# Designing a minibinder for an AtuA-like ferredoxin-fold domain

The target is a bacterial AtuA-like ferredoxin-fold domain-containing protein.

Target sequence: MRIQLVRIAHARGGDKGDKADLGLFAYDVATYAVLKREVSAERVAAHFAGIAKGKVECFPLDNLLALKFVLHEALDGGAARSLRSDNLGKSLAAGLLRMEIEVPDDFPLRHPGPI

Starting binder sequence: SSEEEMKRSINSPVDMIYFLRDYAKEHGKEEALKEIKELFSKLVEVLKEELGEDADILDFIFDNLDVFVEILLENQ

Co-folded model of the target and the binder:
């Protein structure tokens, strides 16, 4: 079945100089395995293509069940027209959570959606 | 808990988060996060200087400690 990330995951955003950071957090090992397989740096780059012009890097934290994404040149593209504040981070996190992925049928859902 | 238990349990930022999950199970999430904030400023400097950890990864972990503790507590 096809779902938004918000249904199974949490996200937080921030900025660090000229880059934007996104955290994607799983609640268990099964969810993390799905996120790591489905949410690649390439998928994230495509998802934010209208906003971030630079490279997207993914840093898996397997022991913490989290994926860290770094969006380069996010402040130089469409995102640079936004406020440099908590609002940018919150907007990017919400944007990430709207991404749709395939999960096994009957995969446990934790949150309401779509958003 | 004793200083010796903490030293044995905390060798990296990841170990710290699992130690804090266990602490939160005993003492509650609010008390664990309070203890994290006090211990945190000490450990950030030590981990960056002595362990050679990637500063960006350390900053990410520390900026999101509340999220990690909350998630780990939900997965009991």
């Amino acid at each position: 079945m096809r779902i938004q990330l918000v249904r199974i995951a949490h996200a937080r955003g921030g900025d660090k100089g000229d880059k934007a950071d996104l955290g994607l957090f799983a609640y268990d090992v099964a969810t993390y395995a799905v996120l790591k397989r489905e949410v690649s740096a390439e998928r994230v780059a495509a998802h934010f293509a209208g906003i971030a012009k630079g490279k997207v890097e993914c840093f898996p934290l397997d022991n913490l069940l989290a994926l860290k994404f770094v969006l380069h040149e996010a402040l130089d593209g469409g995102a640079a027209r936004s406020l440099r504040s908590d609002n940018l981070g919150k907007s990017l996190a919400a944007g990430l959570l709207r991404m749709e992925i395939e999960v096994p049928d009957d995969f446990p859902l934790r949150h309401p959606g779509p958003i | 808990s004793s200083e010796e238990e903490m030293k044995r349990s905390i060798n990296s930022p990841v170990d710290m988060i699992y130690f804090l999950r266990d602490y939160a199970k005993e003492h509650g999430k609010e008390e664990a996060l309070k203890e994290i904030k006090e211990l945190f400023s000490k450990l950030v400097e030590v981990l960056k200087e002595e362990l050679g950890e990637d500063a960006d990864i350390l900053d990410f972990i520390f900026d999101n400690l509340d999220v990690f503790v909350e998630i780990l507590l939900e997965n009991q």

All structures and binding outcomes here come from computed models of the complex, not from measurements.

## Helix 3 and the target's strands

Round 1 makes I57V, F60G and F68R in binder helix 3. Ile57 rests on target Leu61, Phe60 on target Gly23, Phe25, Leu61 and Lys68, and Phe68 on target Phe25, Leu64 and Ala66. When you put these substitutions into the binder, predicted affinity falls sharply, and no reliable binding mode remains. Removing two rings and bringing charge to a nonpolar patch probably both hurt.

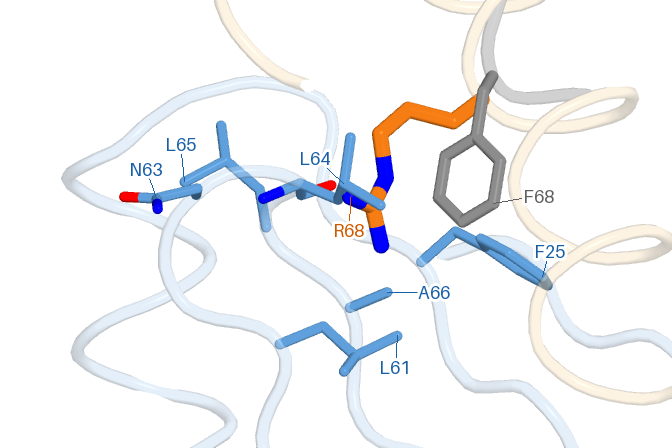
F68R overlaid on the earlier pose near target Phe25, Leu64 and Ala66, with the old side chain gray, the new one orange and target residues blue. Dashes in these pictures mark polar contacts in a single prediction; the text goes by what most predictions agree on, which may be fewer bonds.

Round 2 pairs D56R with F60Y. Binder Asp56 makes a backbone hydrogen bond with target Lys68, which binder Phe60 also touches. Modelled with the target, this variant seems a much weaker binder, and its placement is uncertain. Arginine may be repelled by nearby target lysines, and tyrosine's hydroxyl may be costly to bury.

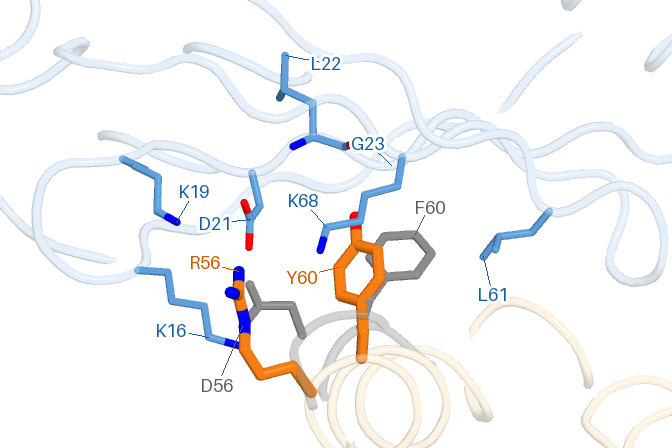
F60Y and D56R overlaid on the earlier pose near target Lys16, Gly23, Leu61 and Lys68.

Round 3 tries D56Y and F68M, replacing the aspartate beside target Lys68 and the ring against target Phe25, Leu64 and Ala66. Once they are made, the predicted interaction is badly undermined, with no dependable docking. Flexible methionine may be a poor stand-in for a flat ring, though the lost negative charge could also matter.

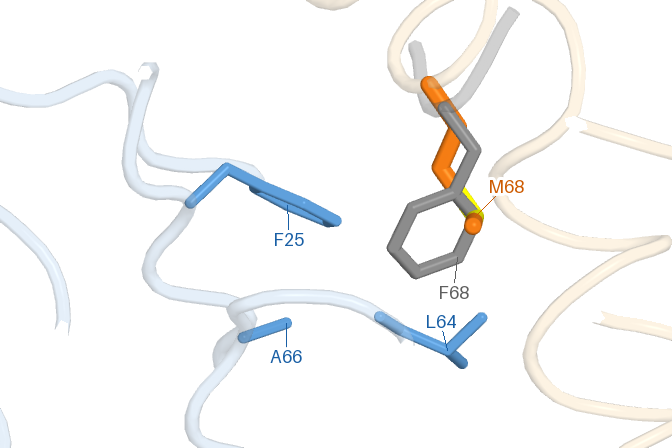
F68M beside target Phe25, Leu64 and Ala66.

## Helices 1 and 2, behind the contact face

Round 4 introduces E3A and P13L in binder helix 1 and I36K in helix 2. None of the original residues consistently touches the target. With these in the binder, predicted affinity rises greatly, and the variant becomes the current lead.

The new side chains also stay off the target, but contacts shift elsewhere. Binder Ile57 gains target Lys68, binder Ile61 gains target Leu61, and binder Glu74 forms a salt bridge with target Arg110, while binder Ile71 leaves target Phe25. Replacing proline, which lacks a backbone hydrogen-bond donor, may let helix 1 settle differently, but no single substitution can take the credit.

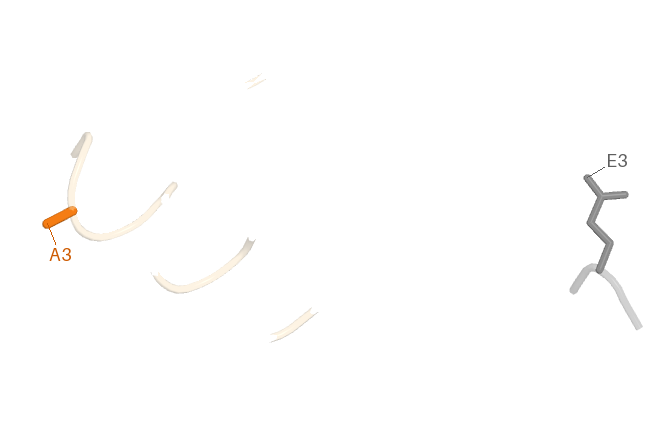
E3A, with the old binder overlaid on the new pose and no target residue close enough to draw.

## The aromatic patch and its charged rim

Round 5 combines V14I, F60K and E74R. Val14, in binder helix 1, touches target Asn63 and Leu64; binder Phe60 covers the target's strands; and binder Glu74 pairs with target Arg110. The modelled variant appears to bind far more weakly than the current lead and finds no convincing position. Lysine probably suits the nonpolar patch poorly, while arginine would face another positive charge.

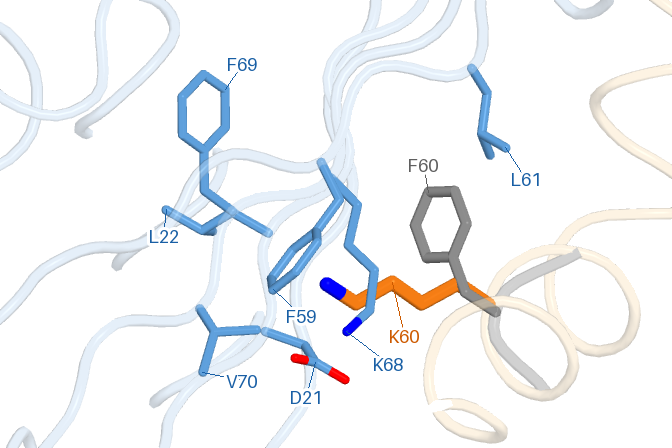
F60K overlaid on the earlier pose near target Asp21, Phe59, Leu61 and Lys68.

Round 6 tests V14L, I57L and F60W. Binder Val14 meets target Asn63 and Leu64, while binder Ile57 and Phe60 share target Leu61 and Lys68. After these substitutions, the computed interaction is weakened.

Binder Leu14 and Trp60 keep their predecessors' partners, but Leu57 loses target Lys68. Binder Ile17, Asp56 and Ile61 lose target Leu64, Lys16 and Leu61, respectively, although binder Ile71 regains target Phe25. The altered side chains may nudge the binder aside, suggesting that shape matters even among hydrophobic residues.

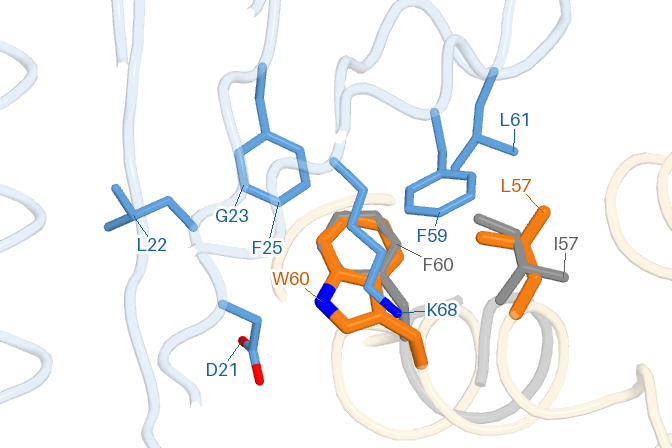
F60W and I57L beside target Gly23, Phe25, Leu61 and Lys68.

Round 7 makes N64D and E74M in helix 3, where Asn64 lies against target Phe25 and Glu74 bridges to target Arg110. When both go in, expected affinity drops steeply, and the binder cannot be placed with confidence. A carboxylate is probably less welcome against an aromatic ring than a neutral amide, and methionine cannot keep the salt bridge.

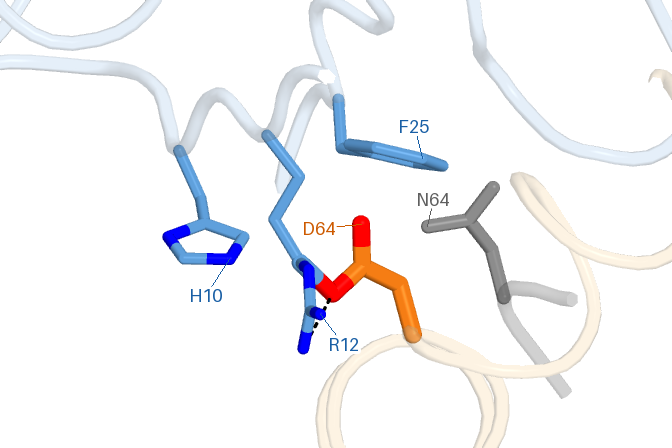
N64D beside target His10, Arg12 and Phe25.

Round 8 joins Y18H to F60Y. Tyr18, in binder helix 1, only grazes target Asn63, whereas binder Phe60 sits over target Gly23 and its neighbours. In the model, this variant looks a far weaker binder, without a trustworthy pose. Both tyrosine variants at position 60 fare alike, which casts suspicion on the hydroxyl, although neither tests it alone.

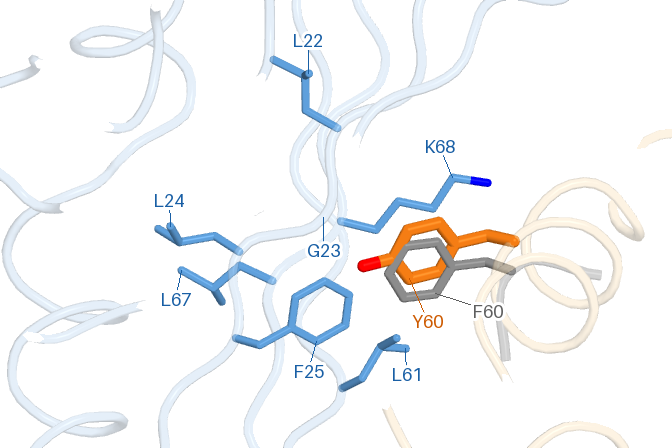
F60Y beside target Gly23, Phe25, Leu61 and Lys68.

Round 9 brings D56E, D63G and F68I to helix 3. In the current lead, Asp56 pairs with target Lys16, Asp63 brushes target Arg12, and Phe68 meets target Phe25, Leu64 and Ala66. Once all three are made, the predicted interaction is severely undermined.

Binder Glu56 switches to target Lys19, Gly63 remains marginal, and Ile68 misses target Ala66. Target Phe25 loses binder Phe60 but gains binder Ile71. Isoleucine may lack the ring's reach, and glycine may loosen the helix.

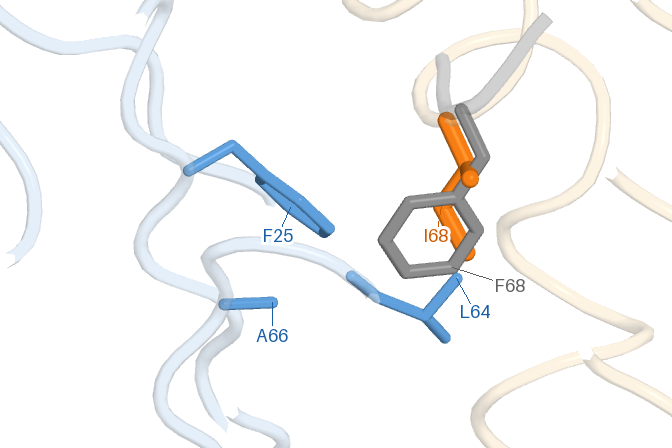
F68I beside target Phe25, Leu64 and Ala66.

Round 10 tries F60M and V67I. Binder Phe60 shares target Phe25 with binder Val67, which lies two turns along helix 3 and also touches target His10 and Arg12. Putting in this pair sharply lowers predicted affinity and leaves the docking unresolved. Methionine may cover the strands less well than a ring, and isoleucine's extra carbon may crowd its site.

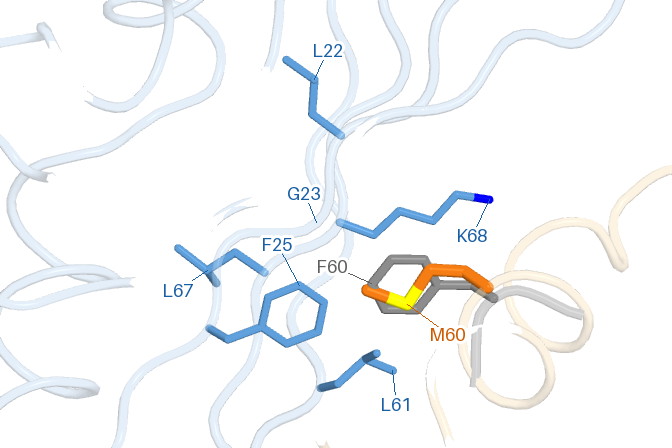
F60M beside target Gly23, Phe25, Leu61 and Lys68.

Round 11 applies D56E, F60G and F68V to the aspartate paired with target Lys16 and both rings touching target Phe25. The variant, modelled in complex, seems much weaker and has no well-defined orientation. Glycine and valine presumably leave much of the hydrophobic patch uncovered.

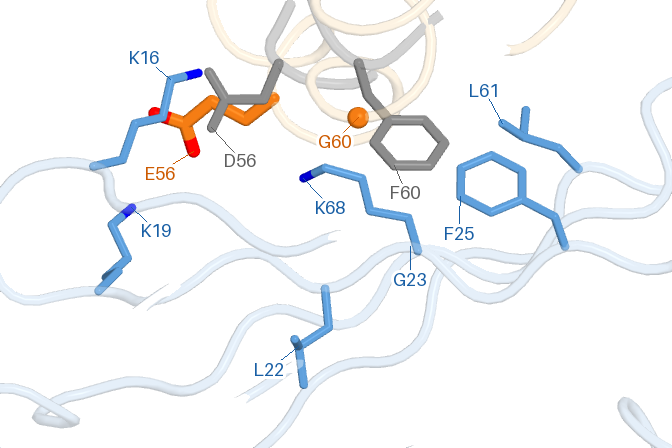
F60G and D56E overlaid on the earlier pose near target Lys16, Gly23, Phe25 and Leu61.

## The supporting helices and the contact with target Lys16

Round 12 places F19G in binder helix 1 and L43Y in helix 2, at positions without lasting target contacts. With these made, the predicted interaction is strengthened, and both join the round 4 substitutions in the current lead.

Neither new residue engages the target steadily. Binder Ile71 regains target Phe25, but that also happens in rounds 6 and 9, so the contacts do not explain the gain.

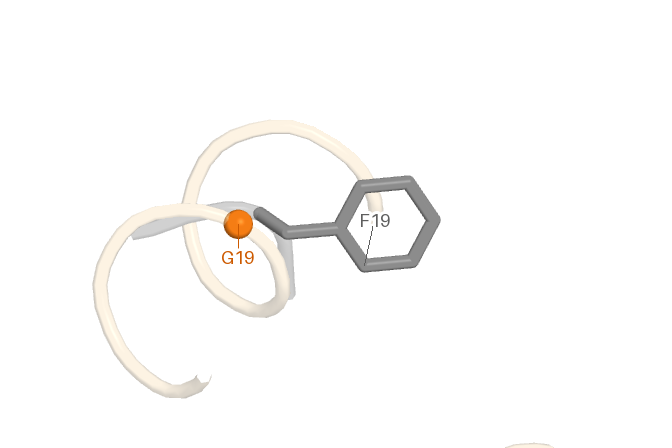
F19G, with no target residue close enough to draw.

Round 13 makes L39E in helix 2, with D59E and F62V in helix 3. Of the old residues, only Asp59 has a steady target partner, Lys16. When you put these into the binder, predicted affinity holds about level, and the current lead stays.

Binder Glu59 keeps the salt bridge, suggesting that either acid can serve, while Glu39 and Val62 remain off the target. Binder Ile71 slips from target Phe25 and binder Glu74 from target Tyr27, at no evident net cost.

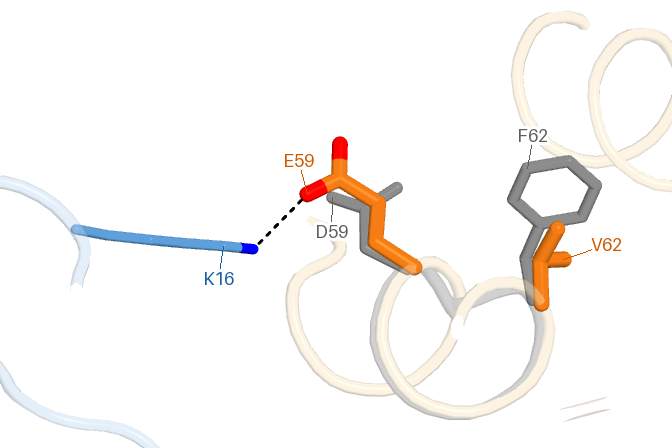
D59E and F62V, shown with target Lys16.

Round 14 introduces F60N and D63N, replacing the ring over target Gly23 and Leu61 and an aspartate that skims target Arg12. This variant is modelled as a far weaker binder, with no credible pose. Small, polar asparagine probably cannot replace the ring's packing, though the charge lost at binder position 63 may contribute.

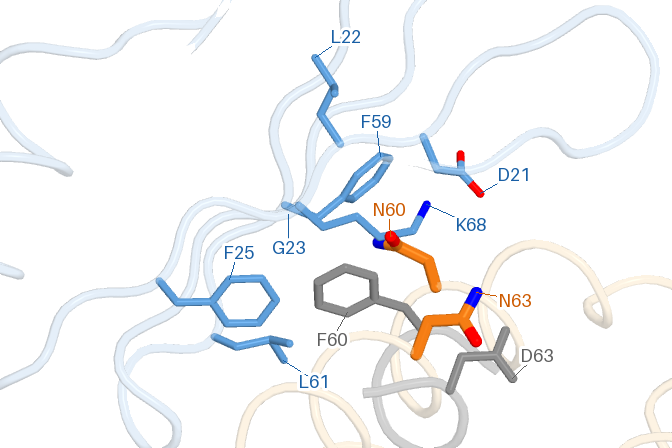
F60N and D63N overlaid on the earlier pose near target Gly23, Phe25, Leu61 and Lys68.

Round 15 combines D59S and F68L. Binder Asp59 pairs with target Lys16, and binder Phe68 spans target Phe25, Leu64 and Ala66. Once both are replaced, the computed interaction is weakened. Serine makes no steady contact, and leucine, like isoleucine earlier, keeps target Phe25 and Leu64 but misses Ala66. Either the broken salt bridge or the reduced packing could be responsible.

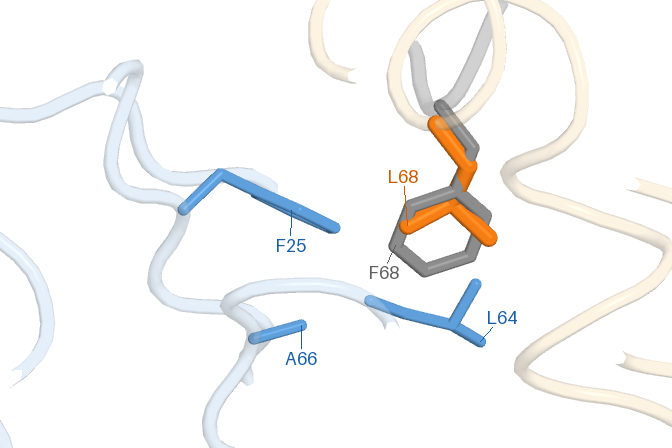
F68L beside target Phe25, Leu64 and Ala66.

## The binder's C-terminus and the surface around target Leu64

Round 16 changes the end of helix 3 with E74D and N75M. Binder Glu74 touches target Tyr27 and pairs with target Arg110, while binder Asn75 hydrogen-bonds to that tyrosine's backbone. With these substitutions in, expected affinity is about the same, and they are not carried forward.

Binder Asp74 keeps only the salt bridge, and Met75 trades the hydrogen bond for contact with target Leu65. This end seems adaptable, or the gains and losses may cancel.

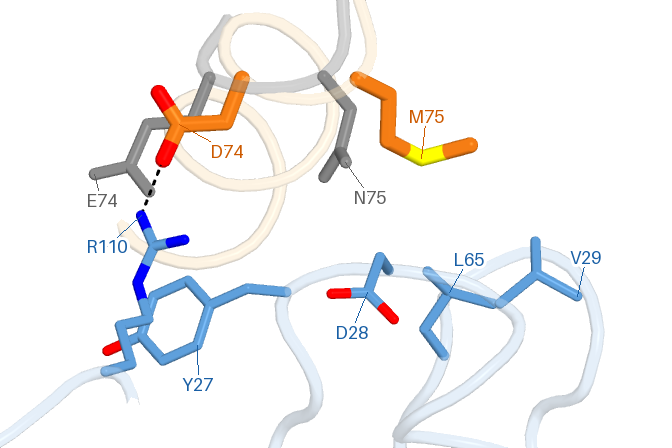
N75M and E74D beside target Tyr27, Leu65 and Arg110.

Round 17 tests I10V, N64K and F68Q. Ile10, in binder helix 1, hardly reaches target Leu61, while binder Asn64 and Phe68 both lean on target Phe25. Modelled with the target, the variant appears to bind far more weakly, and its position is unreliable. Charged and polar groups around that target ring probably give up water without finding compensating partners.

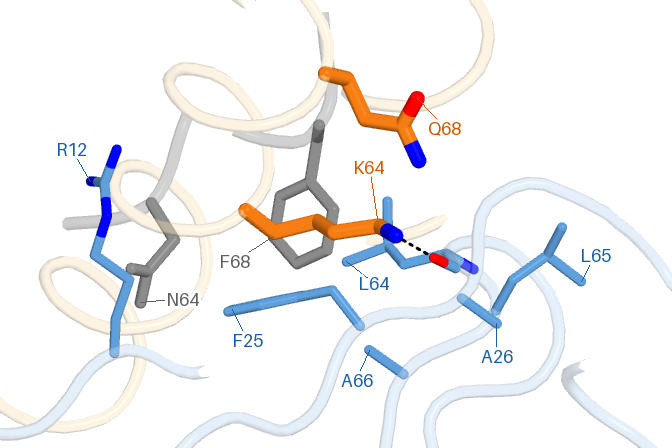
N64K and F68Q beside target Arg12, Phe25, Leu64 and Ala66.

Round 18 makes N11S and I17E in helix 1, together with D56H. Binder Asn11 lightly touches target Asn63, Ile17 rests on target Leu64, and Asp56 pairs with target Lys16. Once these are made, the predicted interaction is greatly undermined.

Binder Ser11 stays marginal, and Glu17 has no steady contact. Binder His56 lies against target Phe59 and Lys68, hydrogen-bonding to the latter. Binder Ile57 exchanges target Lys68 for Phe59, and binder Ile61 loses target Leu61. The new contacts apparently cannot repay the lost packing and salt bridge.

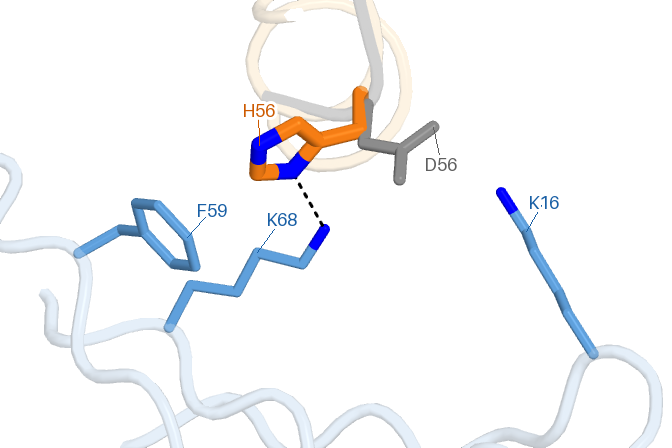
D56H beside target Lys16, Phe59 and Lys68.

## What this target wants from a binder

The best design overall comes from round 12. It carries E3A, P13L, F19G, I36K and L43Y, has a confidently modelled interface, and is predicted to bind far better than the start.

Final binder sequence: SSAEEMKRSINSLVDMIYGLRDYAKEHGKEEALKEKKELFSKYVEVLKEELGEDADILDFIFDNLDVFVEILLENQ

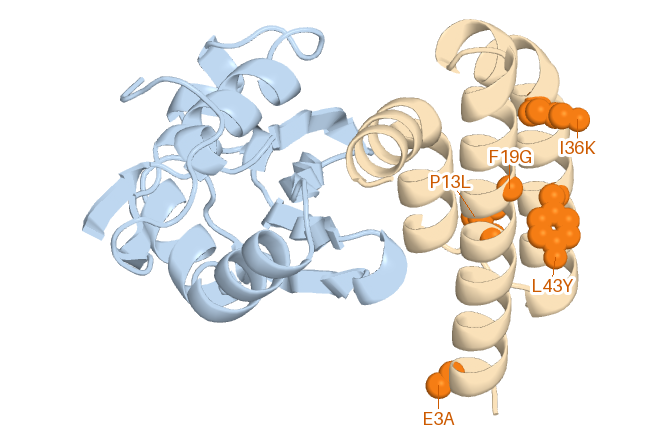
The whole final complex, with the target pale blue, the binder pale orange and side chains that differ from the start as orange spheres.

The predictions favor phenylalanine at binder positions 60 and 68, the first covering target Gly23, Phe25, Leu61 and Lys68, the second target Phe25, Leu64 and Ala66. Every variant that replaces either ring fares worse, though always alongside other substitutions. Around them, the favored binder keeps aliphatic Val14, Ile17, Ile57, Ile61, Val67 and Ile71, with neutral Asn64 against target Phe25.

At the rim, the models favor acids facing the target's positive charges: binder positions 56 and 59 toward Lys16, 66 toward Arg12, and 74 toward Arg110. Either acid appears acceptable at 59 and 74, while aspartate is the best-supported choice at 56.

The predictions argue against shrinking the two rings, adding charged or polar groups to the hydrophobic patch, or removing the rim's salt bridges. They favor preserving this contact face and varying the helices behind it, where both predicted gains arise.